Scientist: The site on this glutaredoxin domain-containing protein from Pentapetalae mixes aromatic rings, charged side chains and exposed backbone. A nanobody has to cover the nonpolar parts without leaving buried polar groups unpaired.

The target sequence is: MDRVRELASKKAAVIFTKSSCYMCHSITQLFYELGASPAVHELDKDAYGREMEWALRSMGCNPSVPAVFIGGKFVGSSKDVISLHVDGSLKQMLMAAKAIWF

The starting nanobody is: QVQLVESGGGLVQPGGSLRLSCVASGFTFSSYSYLYMGWFRQAPGKEREGLSRINNRRSGSTSYSDSVKGRFTISRDNAKNTVYLQMNSLKPEDTAVYYCARRDLYSGPDEDEYYWGQGTQVTVSS

Modelled complex:
Amino acid sequence: MDRVRELASKKAAVIFTKSSCYMCHSITQLFYELGASPAVHELDKDAYGREMEWALRSMGCNPSVPAVFIGGKFVGSSKDVISLHVDGSLKQMLMAAKAIWF
Amino acid sequence: QVQLVESGGGLVQPGGSLRLSCVASGFTFSSYSYLYMGWFRQAPGKEREGLSRINNRRSGSTSYSDSVKGRFTISRDNAKNTVYLQMNSLKPEDTAVYYCARRDLYSGPDEDEYYWGQGTQVTVSS
């Protein structure tokens, strides 16, 4: 919990991923298309990756990756992010966190 | 070294049009790095305001602030390494210094890096 919270607070947009996760790459590309530059943390390359994955599941992230944070607040996994994008809320959240200008 | 040089500003009557150009050097838009180019403006005593952006990817995806949507159009010419802002239906409220900017996009923990031009003055007055 502490390491996830620490990393998620360091940039306006943060995504926890795994290297083999195809949806993680798709969500990261969506953020680039929206003009954001998320910090990407690969769980499979972090010494505490198993602890972080457990923490993410405990927060309700299902599947555990991608796990998206905007303005230090947990947003959800791929389905949640896609839903927010479709209704325009994702862009508004990124603007409010100053991850993008418009 | 990255340089951005704006041109095309000047004095124009309300309802008029201007086309701004931003010539880039020290990099090419077709690089493998993710970035976008954008136009910003700043009026005296006000905060710098983002107006429009265009990415460097094949999609050429654009976005506009609500204050200029429908009146301003961003475009780019990769062969000339140039970004344009077509400004139509100009209003006195559009009076500002207009800046071209580059924003690098990457996945690291550090804040993004911005590169700014020196700006070009646009004045909308009768």
């Amino acid at each position: 919990m502490d390491r996830v919270r620490e990393l998620a607070s360091k940039k306006a947009a943060v995504i926890f991923t795994k290297s083999s996760c195809y949806m993680c790459h798709s969500i990261t590309q969506l953020f680039y298309e929206l003009g954001a530059s998320p910090a990407v943390h690969e769980l499979d390359k972090d010494a505490y990756g198993r602890e972080m994955e457990w923490a993410l599941r405990s927060m309700g992230c299902n599947p555990s990756v991608p796990a998206v944070f905007i303005g230090g607040k947990f947003v959800g996994s791929s389905k949640d992010v896609i839903s927010l994008h479709v209704d325009g809320s994702l862009k508004q959240m990124l603007m409010a966190a100053k991850a993008i200008w418009f | 070294q990255v340089q951005l040089v704006e041109s095309g500003g000047g004095l124009v009557q309300p309802g008029g049009s201007l086309r701004l150009s931003c010539v880039a050097s020290g990099f090419t838009f077709s690089s493998y790095s993710y970035l976008y180019m954008g136009w910003f403006r700043q009026a005296p005593g006000k905060e710098r305001e983002g107006l429009s952006r265009i990415n460097n990817r094949r999609s050429g995806s654009t976005s506009y602030s609500d204050s200029v949507k429908g009146r301003f159009t961003i475009s780019r010419d990769n062969a000339k390494n140039t970004v344009y802002l077509q400004m139509n239906s100009l209003k006195p409220e559009d009076t500002a210094v207009y800046y071209c900017a580059r924003r690098d996009l990457y996945s690291g923990p550090d804040e993004d890096e911005y590169y700014w031009g020196q700006g070009t003055q646009v004045t909308v007055s009768s």

Colleague: All the structures and binding outcomes here are computed predictions, not measurements. Numbering runs sequentially along each chain, with no antibody scheme. At the start, the binder's CDR3 loop reaches across target K11, Y32, S37 and V40. CDR1 meets the stretch from Q29 to G35, while CDR2 and the framework cover the target's terminal W101 and F102.

Scientist: How does R57S compare with the starting design in predicted affinity?

Colleague: It falls short. Binder R57, in CDR2, has no stable target contact, yet with serine the complex cannot be placed reliably. The contacts do not explain the loss.

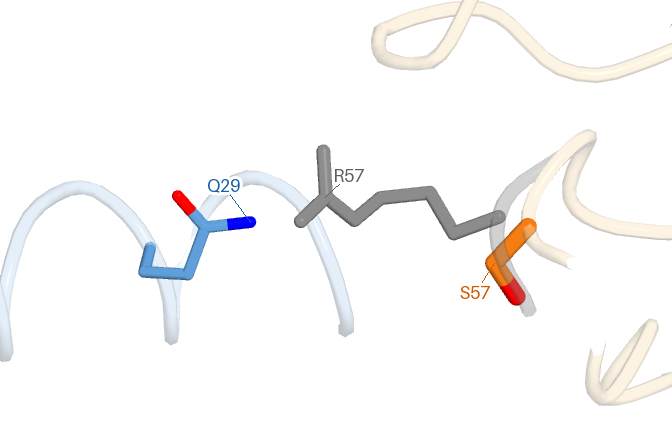
R57S near target Q29, with the old side chain gray, the new one orange and the target blue. These views use one predicted model apiece and draw its polar contacts as dashes; only those that persist from model to model count as bonds in the text.

Scientist: Is predicted binding enhanced by P109S with D110Y?

Colleague: Yes, greatly, and this becomes the best design so far. In CDR3, P109 only grazes the target and D110 makes a backbone hydrogen bond to target K11. Afterward, S109 supplies such a bond, while Y110 lies against target L7, K10 and A39 and hydrogen-bonds to H41. Binder S107 and G108 lose backbone bonds to V40 and K11. The ring plausibly covers nonpolar surface that aspartate cannot, though the two mutations are not separated.

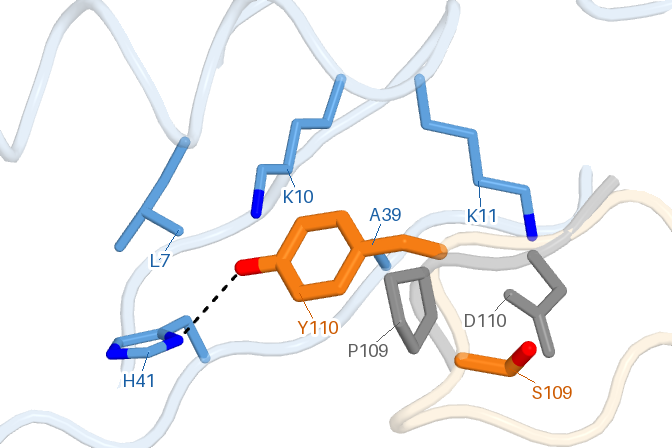
P109S and D110Y with target L7, K10, K11, A39 and H41.

Scientist: If that design acquires S107W, which way is binding expected to move?

Colleague: Sharply downward. Binder S107 touches target V40 and makes a backbone hydrogen bond to Y32. Tryptophan keeps V40 and reaches H25 and T28, but the Y32 bond goes, as does binder D112's salt bridge to target K11. Its bulk may displace the loop.

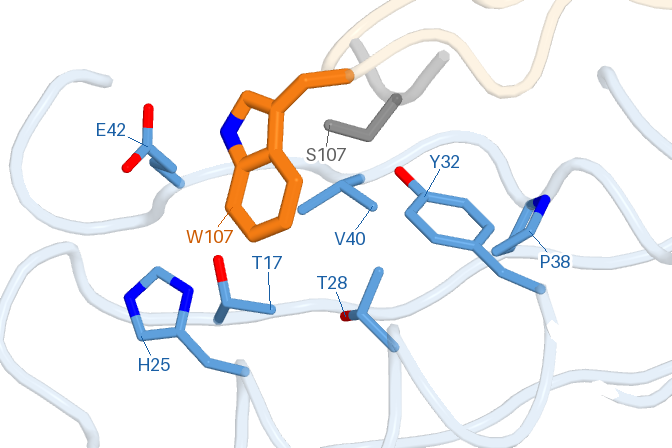
S107W with target H25, T28, Y32 and V40.

Scientist: Is weaker binding predicted for Y34N with L105V?

Colleague: Yes, much weaker binding is predicted. Binder Y34 rests on target Y32 and hydrogen-bonds to E33, while L105 covers Y32, G35 and S37. The variant has no dependable binding arrangement. Shortening both side chains may uncover Y32, but either mutation could be responsible.

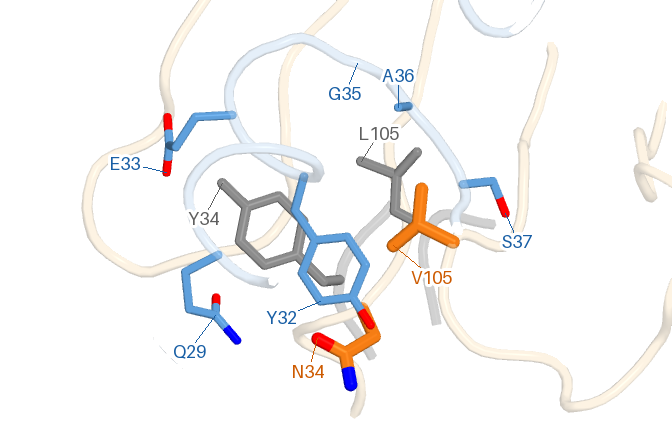
Y34N and L105V with target Y32, E33, G35 and S37.

Scientist: Does S107Y compromise predicted binding?

Colleague: Yes, it does. Tyrosine keeps the contact with target V40 and adds packing and a hydrogen bond at E42, but gives up serine's backbone bond to Y32. As with tryptophan, a ring's extra reach seems not to repay what is lost.

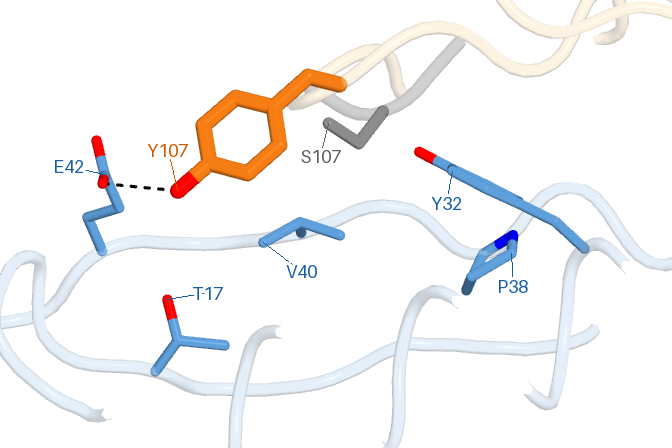
S107Y with target Y32, V40 and E42.

Scientist: How does R53M with Y110F compare with the best design so far?

Colleague: Its predicted affinity falls far short. Binder R53, in CDR2, lies against target F102 and hydrogen-bonds to the backbones of L34 and F102. Methionine cannot donate those bonds, and phenylalanine lacks Y110's hydroxyl for bonding to target H41. No reliable complex emerges, so the cause stays open.

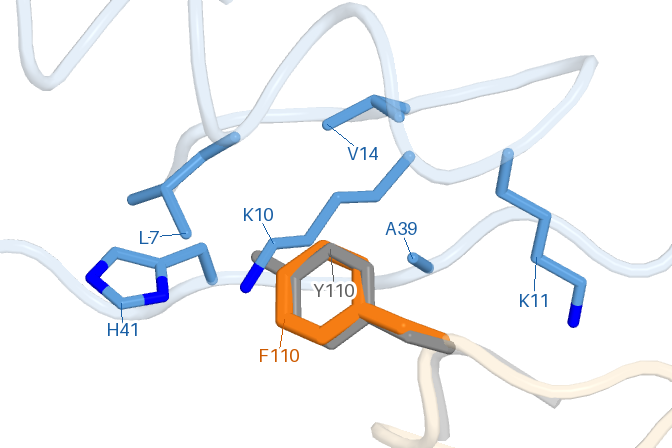
Y110F with target L7, K10, A39 and H41.

Scientist: Is modelled binding enhanced by D112S?

Colleague: No, greatly diminished. Binder D112 forms a salt bridge with target K11, and with a short, neutral serine the binder's placement becomes uncertain. That charge pair appears to steady CDR3 in this design.

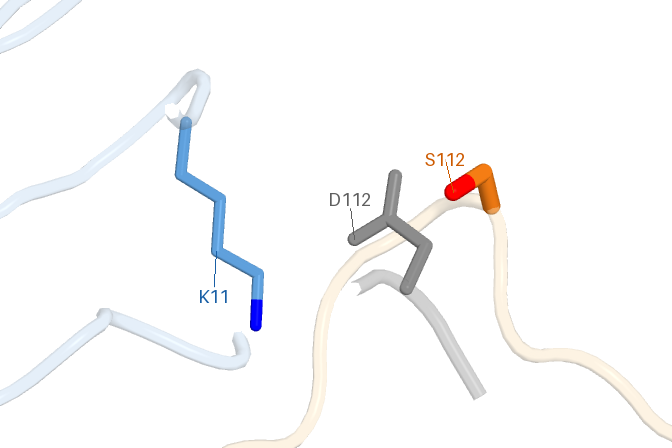
D112S, laid onto the earlier design's pose, with target K11.

Scientist: Where would Y36T be expected to move binding?

Colleague: Far downward. Binder Y36, in CDR1, sits over target G35, and the threonine variant finds no convincing fit. Glycine leaves the backbone accessible to a broad ring, and threonine is probably too short to cover it.

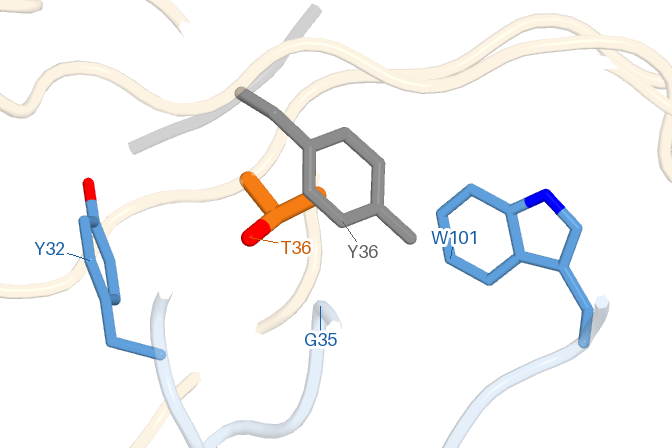
Y36T with target Y32, G35 and W101.

Scientist: Would weaker binding be expected from S33G with Y106M?

Colleague: No, better binding is predicted, and both mutations carry forward. Binder position 33 has no persistent target contact either way. Y106 only skims target Y32 and S37, whereas M106 settles against Y32, and binder G108 gains a backbone-to-backbone hydrogen bond with V40. Flexible methionine may fit more easily, though glycine could also help by reshaping CDR1.

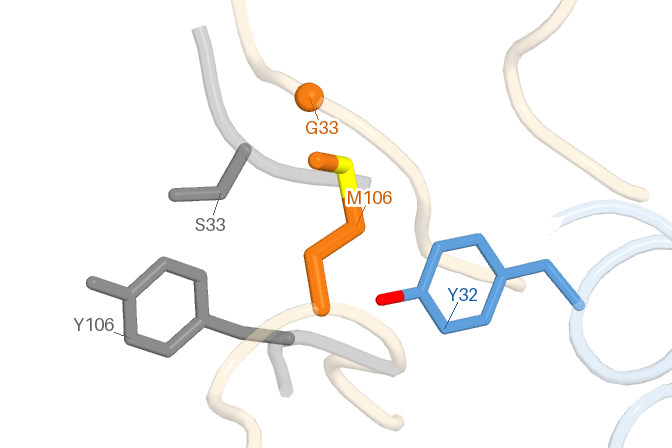
S33G and Y106M with target Y32.

Scientist: Does L35Y compromise predicted binding?

Colleague: No, it is an improvement and becomes the best design so far. Neither residue at binder position 35 steadily touches the target. Neighboring Y34 gains packing against target E33, while binder S63 loses a hydrogen bond to F102. The benefit is presumably indirect, perhaps through the shape of CDR1.

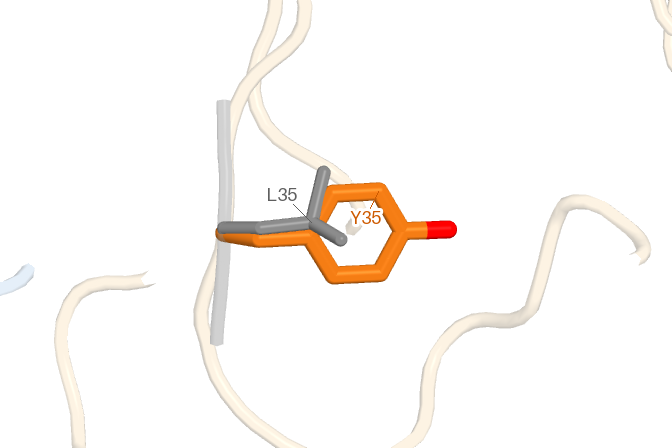
L35Y, with no target residue close enough to be drawn.

Scientist: How does L105T with G108E compare in predicted affinity?

Colleague: It falls far short. Threonine still touches target Y32 and S37 and adds A36, but loses leucine's G35 contact and backbone bond to S37. E108 loses glycine's bond to V40, and binder Y34 lets go of E33. A smaller, polar residue at 105 may cover this patch poorly, but this step does not isolate it.

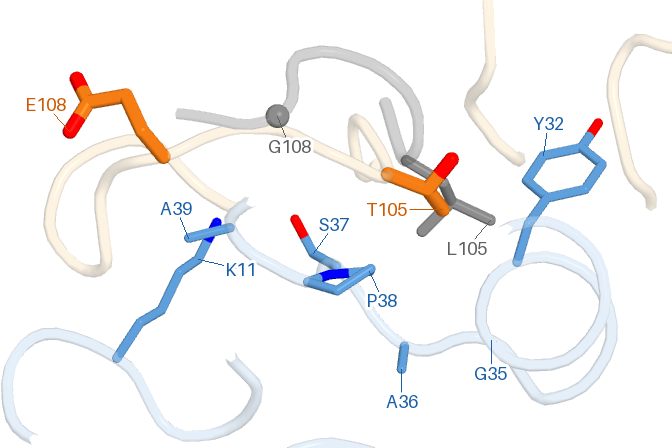
L105T and G108E with target Y32, G35, A36 and S37.

Scientist: Is predicted binding enhanced by M106Y with Y110E?

Colleague: No, diminished. Either residue at 106 contacts target Y32. Binder Y110, however, now spans L7, K10, V14 and A39 and bonds to H41, whereas glutamate merely brushes K10. A carboxylate seems ill suited to that largely nonpolar patch, although the reversion at 106 may contribute.

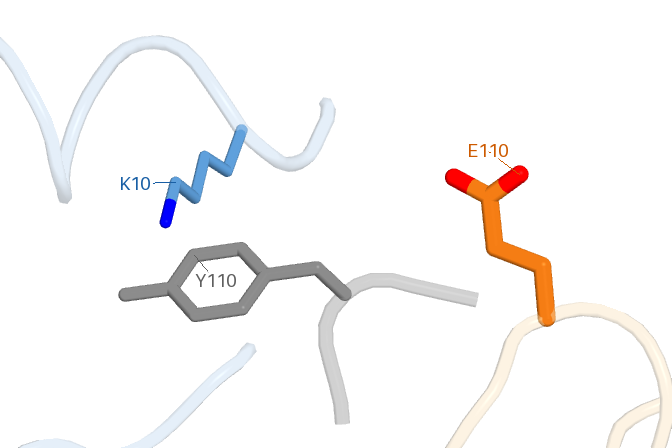
Y110E with target K10, the old binder laid onto the new pose.

Scientist: With Y36H and G108D, which way would modelled binding move?

Colleague: Steeply downward. Histidine only grazes target Y32 and G35, losing tyrosine's hold on G35, and D108 loses the backbone bond to V40. Binder Y34 also parts from E33. This step alone cannot divide the blame.

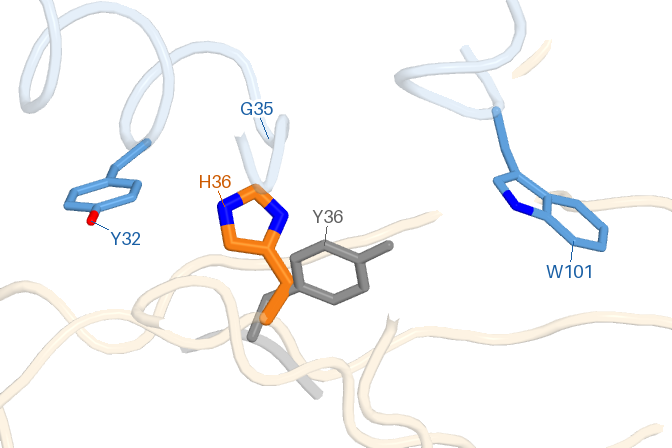
Y36H with target Y32, G35 and W101.

Scientist: Is weaker binding expected from L105S with Y110M?

Colleague: Yes, far weaker binding is predicted, and no trustworthy arrangement appears. Serine lacks the hydrocarbon that leucine lays over target Y32 and G35, while methionine lacks the ring and hydroxyl used around L7 and H41. Two patches may be weakened at once.

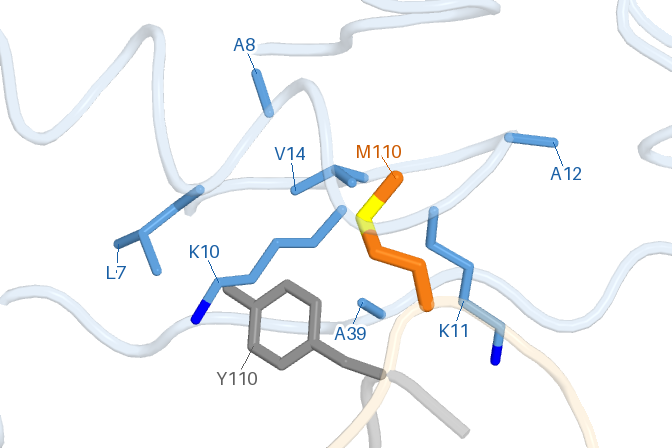
Y110M, laid onto the earlier design's pose, with target L7, K10, V14 and A39.

Scientist: Does Y110I with D112L compromise predicted binding?

Colleague: Yes, it does. Isoleucine trades tyrosine's broad packing and H41 bond for a contact with target K11. Binder D112 only brushes K11 by now, and leucine has no stable contact, so this is not a repeat of the earlier salt bridge loss. Backbone bonds to target S37 and V40 also disappear, suggesting a wider disturbance of CDR3.

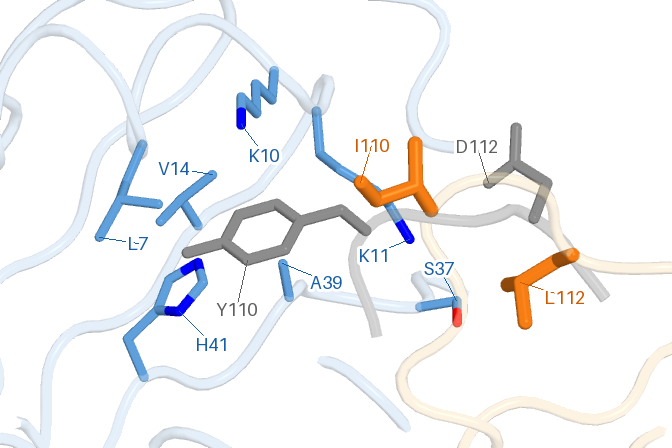
Y110I and D112L with target L7, K10, K11, S37 and H41.

Scientist: How does G108D alone compare with the best design so far?

Colleague: It matches it closely in predicted affinity and is not kept. Aspartate has no steady target contact, so glycine's backbone bond to V40 appears dispensable. That points to Y36H as the likelier cause of the loss when the two are combined.

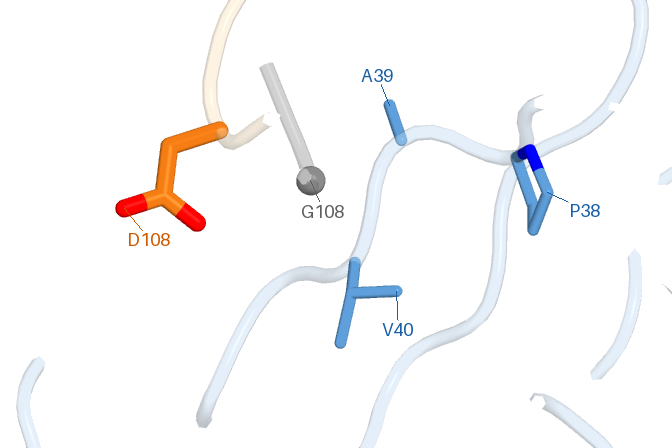
G108D with target P38, A39 and V40.

Scientist: Is computed binding enhanced by L105N with Y110V?

Colleague: No, greatly diminished, and the binder's position is unresolved. Asparagine puts a polar amide where leucine covers target Y32, G35 and S37. Valine is probably too short to span L7 to H41 as tyrosine does. Either change could matter.

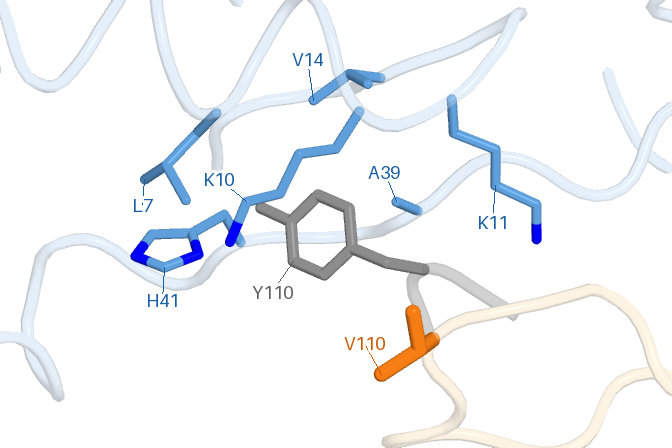
Y110V, laid onto the earlier design's pose, with target L7, K10, V14, A39 and H41.

Scientist: If the binder acquires Y36P, where is binding expected to go?

Colleague: Far downward, with no credible fit to the target. Proline removes the aromatic ring over target G35 and may also distort the binder's backbone. The threonine and histidine variants likewise suggest that tyrosine's reach matters here.

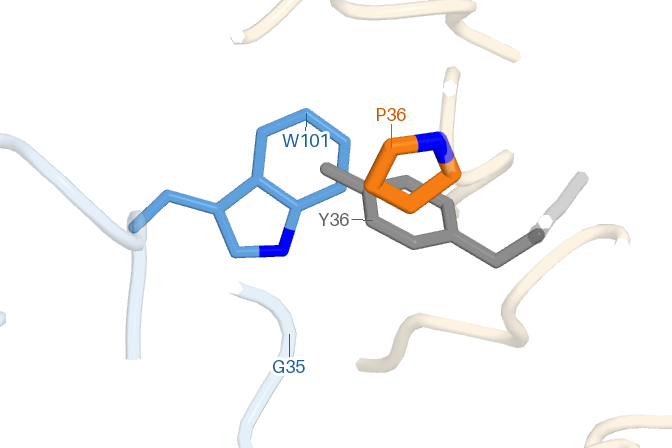
Y36P with target G35 and W101.

Scientist: Would weaker binding be predicted for R53W with Y110I?

Colleague: No, comparable binding is expected, and the pair is not kept. Tryptophan loses arginine's hydrogen bonds to the target backbone but keeps F102 and adds packing at G35. Isoleucine retains only K10 among tyrosine's partners. New packing at 53 may offset a loss at 110, so neither R53 nor Y110 looks strictly required.

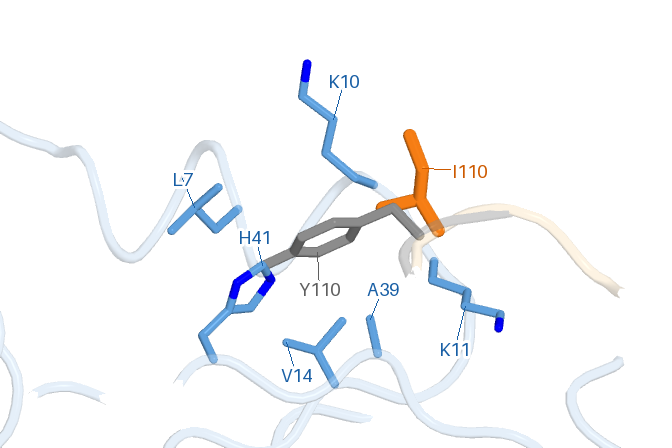
Y110I with target L7, K10, V14, A39 and H41.

Scientist: Which design comes out best overall?

Colleague: The one carrying S33G, L35Y, Y106M, P109S and D110Y. It is predicted to bind far better than the start, with a confidently modelled interface.

Its sequence is: QVQLVESGGGLVQPGGSLRLSCVASGFTFSSYGYYYMGWFRQAPGKEREGLSRINNRRSGSTSYSDSVKGRFTISRDNAKNTVYLQMNSLKPEDTAVYYCARRDLMSGSYEDEYYWGQGTQVTVSS

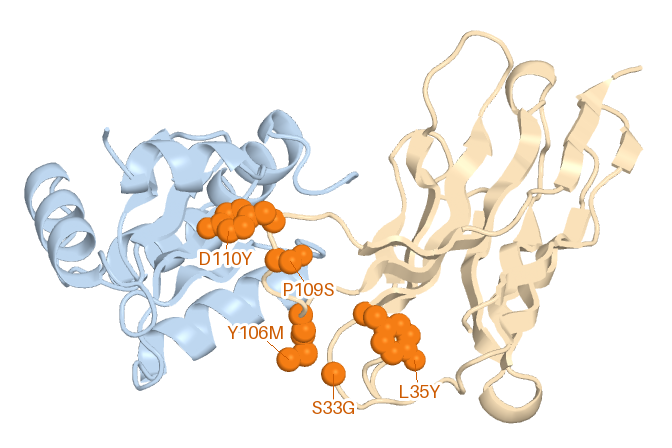
The final complex, with the target pale blue, the binder pale orange and side chains that differ from the start as orange spheres.

Scientist: What does this target want from a binder?

Colleague: The predictions favor aromatic and aliphatic cover around target Y32 and G35, supplied by binder Y34, Y36, L105 and M106. Evidence is clearest for tyrosine at 36. Every replacement of L105 also fares much worse, though always alongside another mutation. Tyrosine at binder position 35 helps without steady contact.

They also favor tyrosine at 110, paired with S109, to cover target L7, K10, V14 and A39 and bond to H41. At the target's tail, binder F40 and Y114 meet W101, while R53, S63 and S65 meet F102. Tryptophan at 53 is tolerated, at least together with I110.

The predictions argue against large rings at 107, smaller residues at 36, and small or polar ones at 105. They also discourage serine at 57, for unexplained reasons, and at 112 while aspartate there pairs with target K11. Position 108 is more forgiving, accepting aspartate despite a lost backbone bond.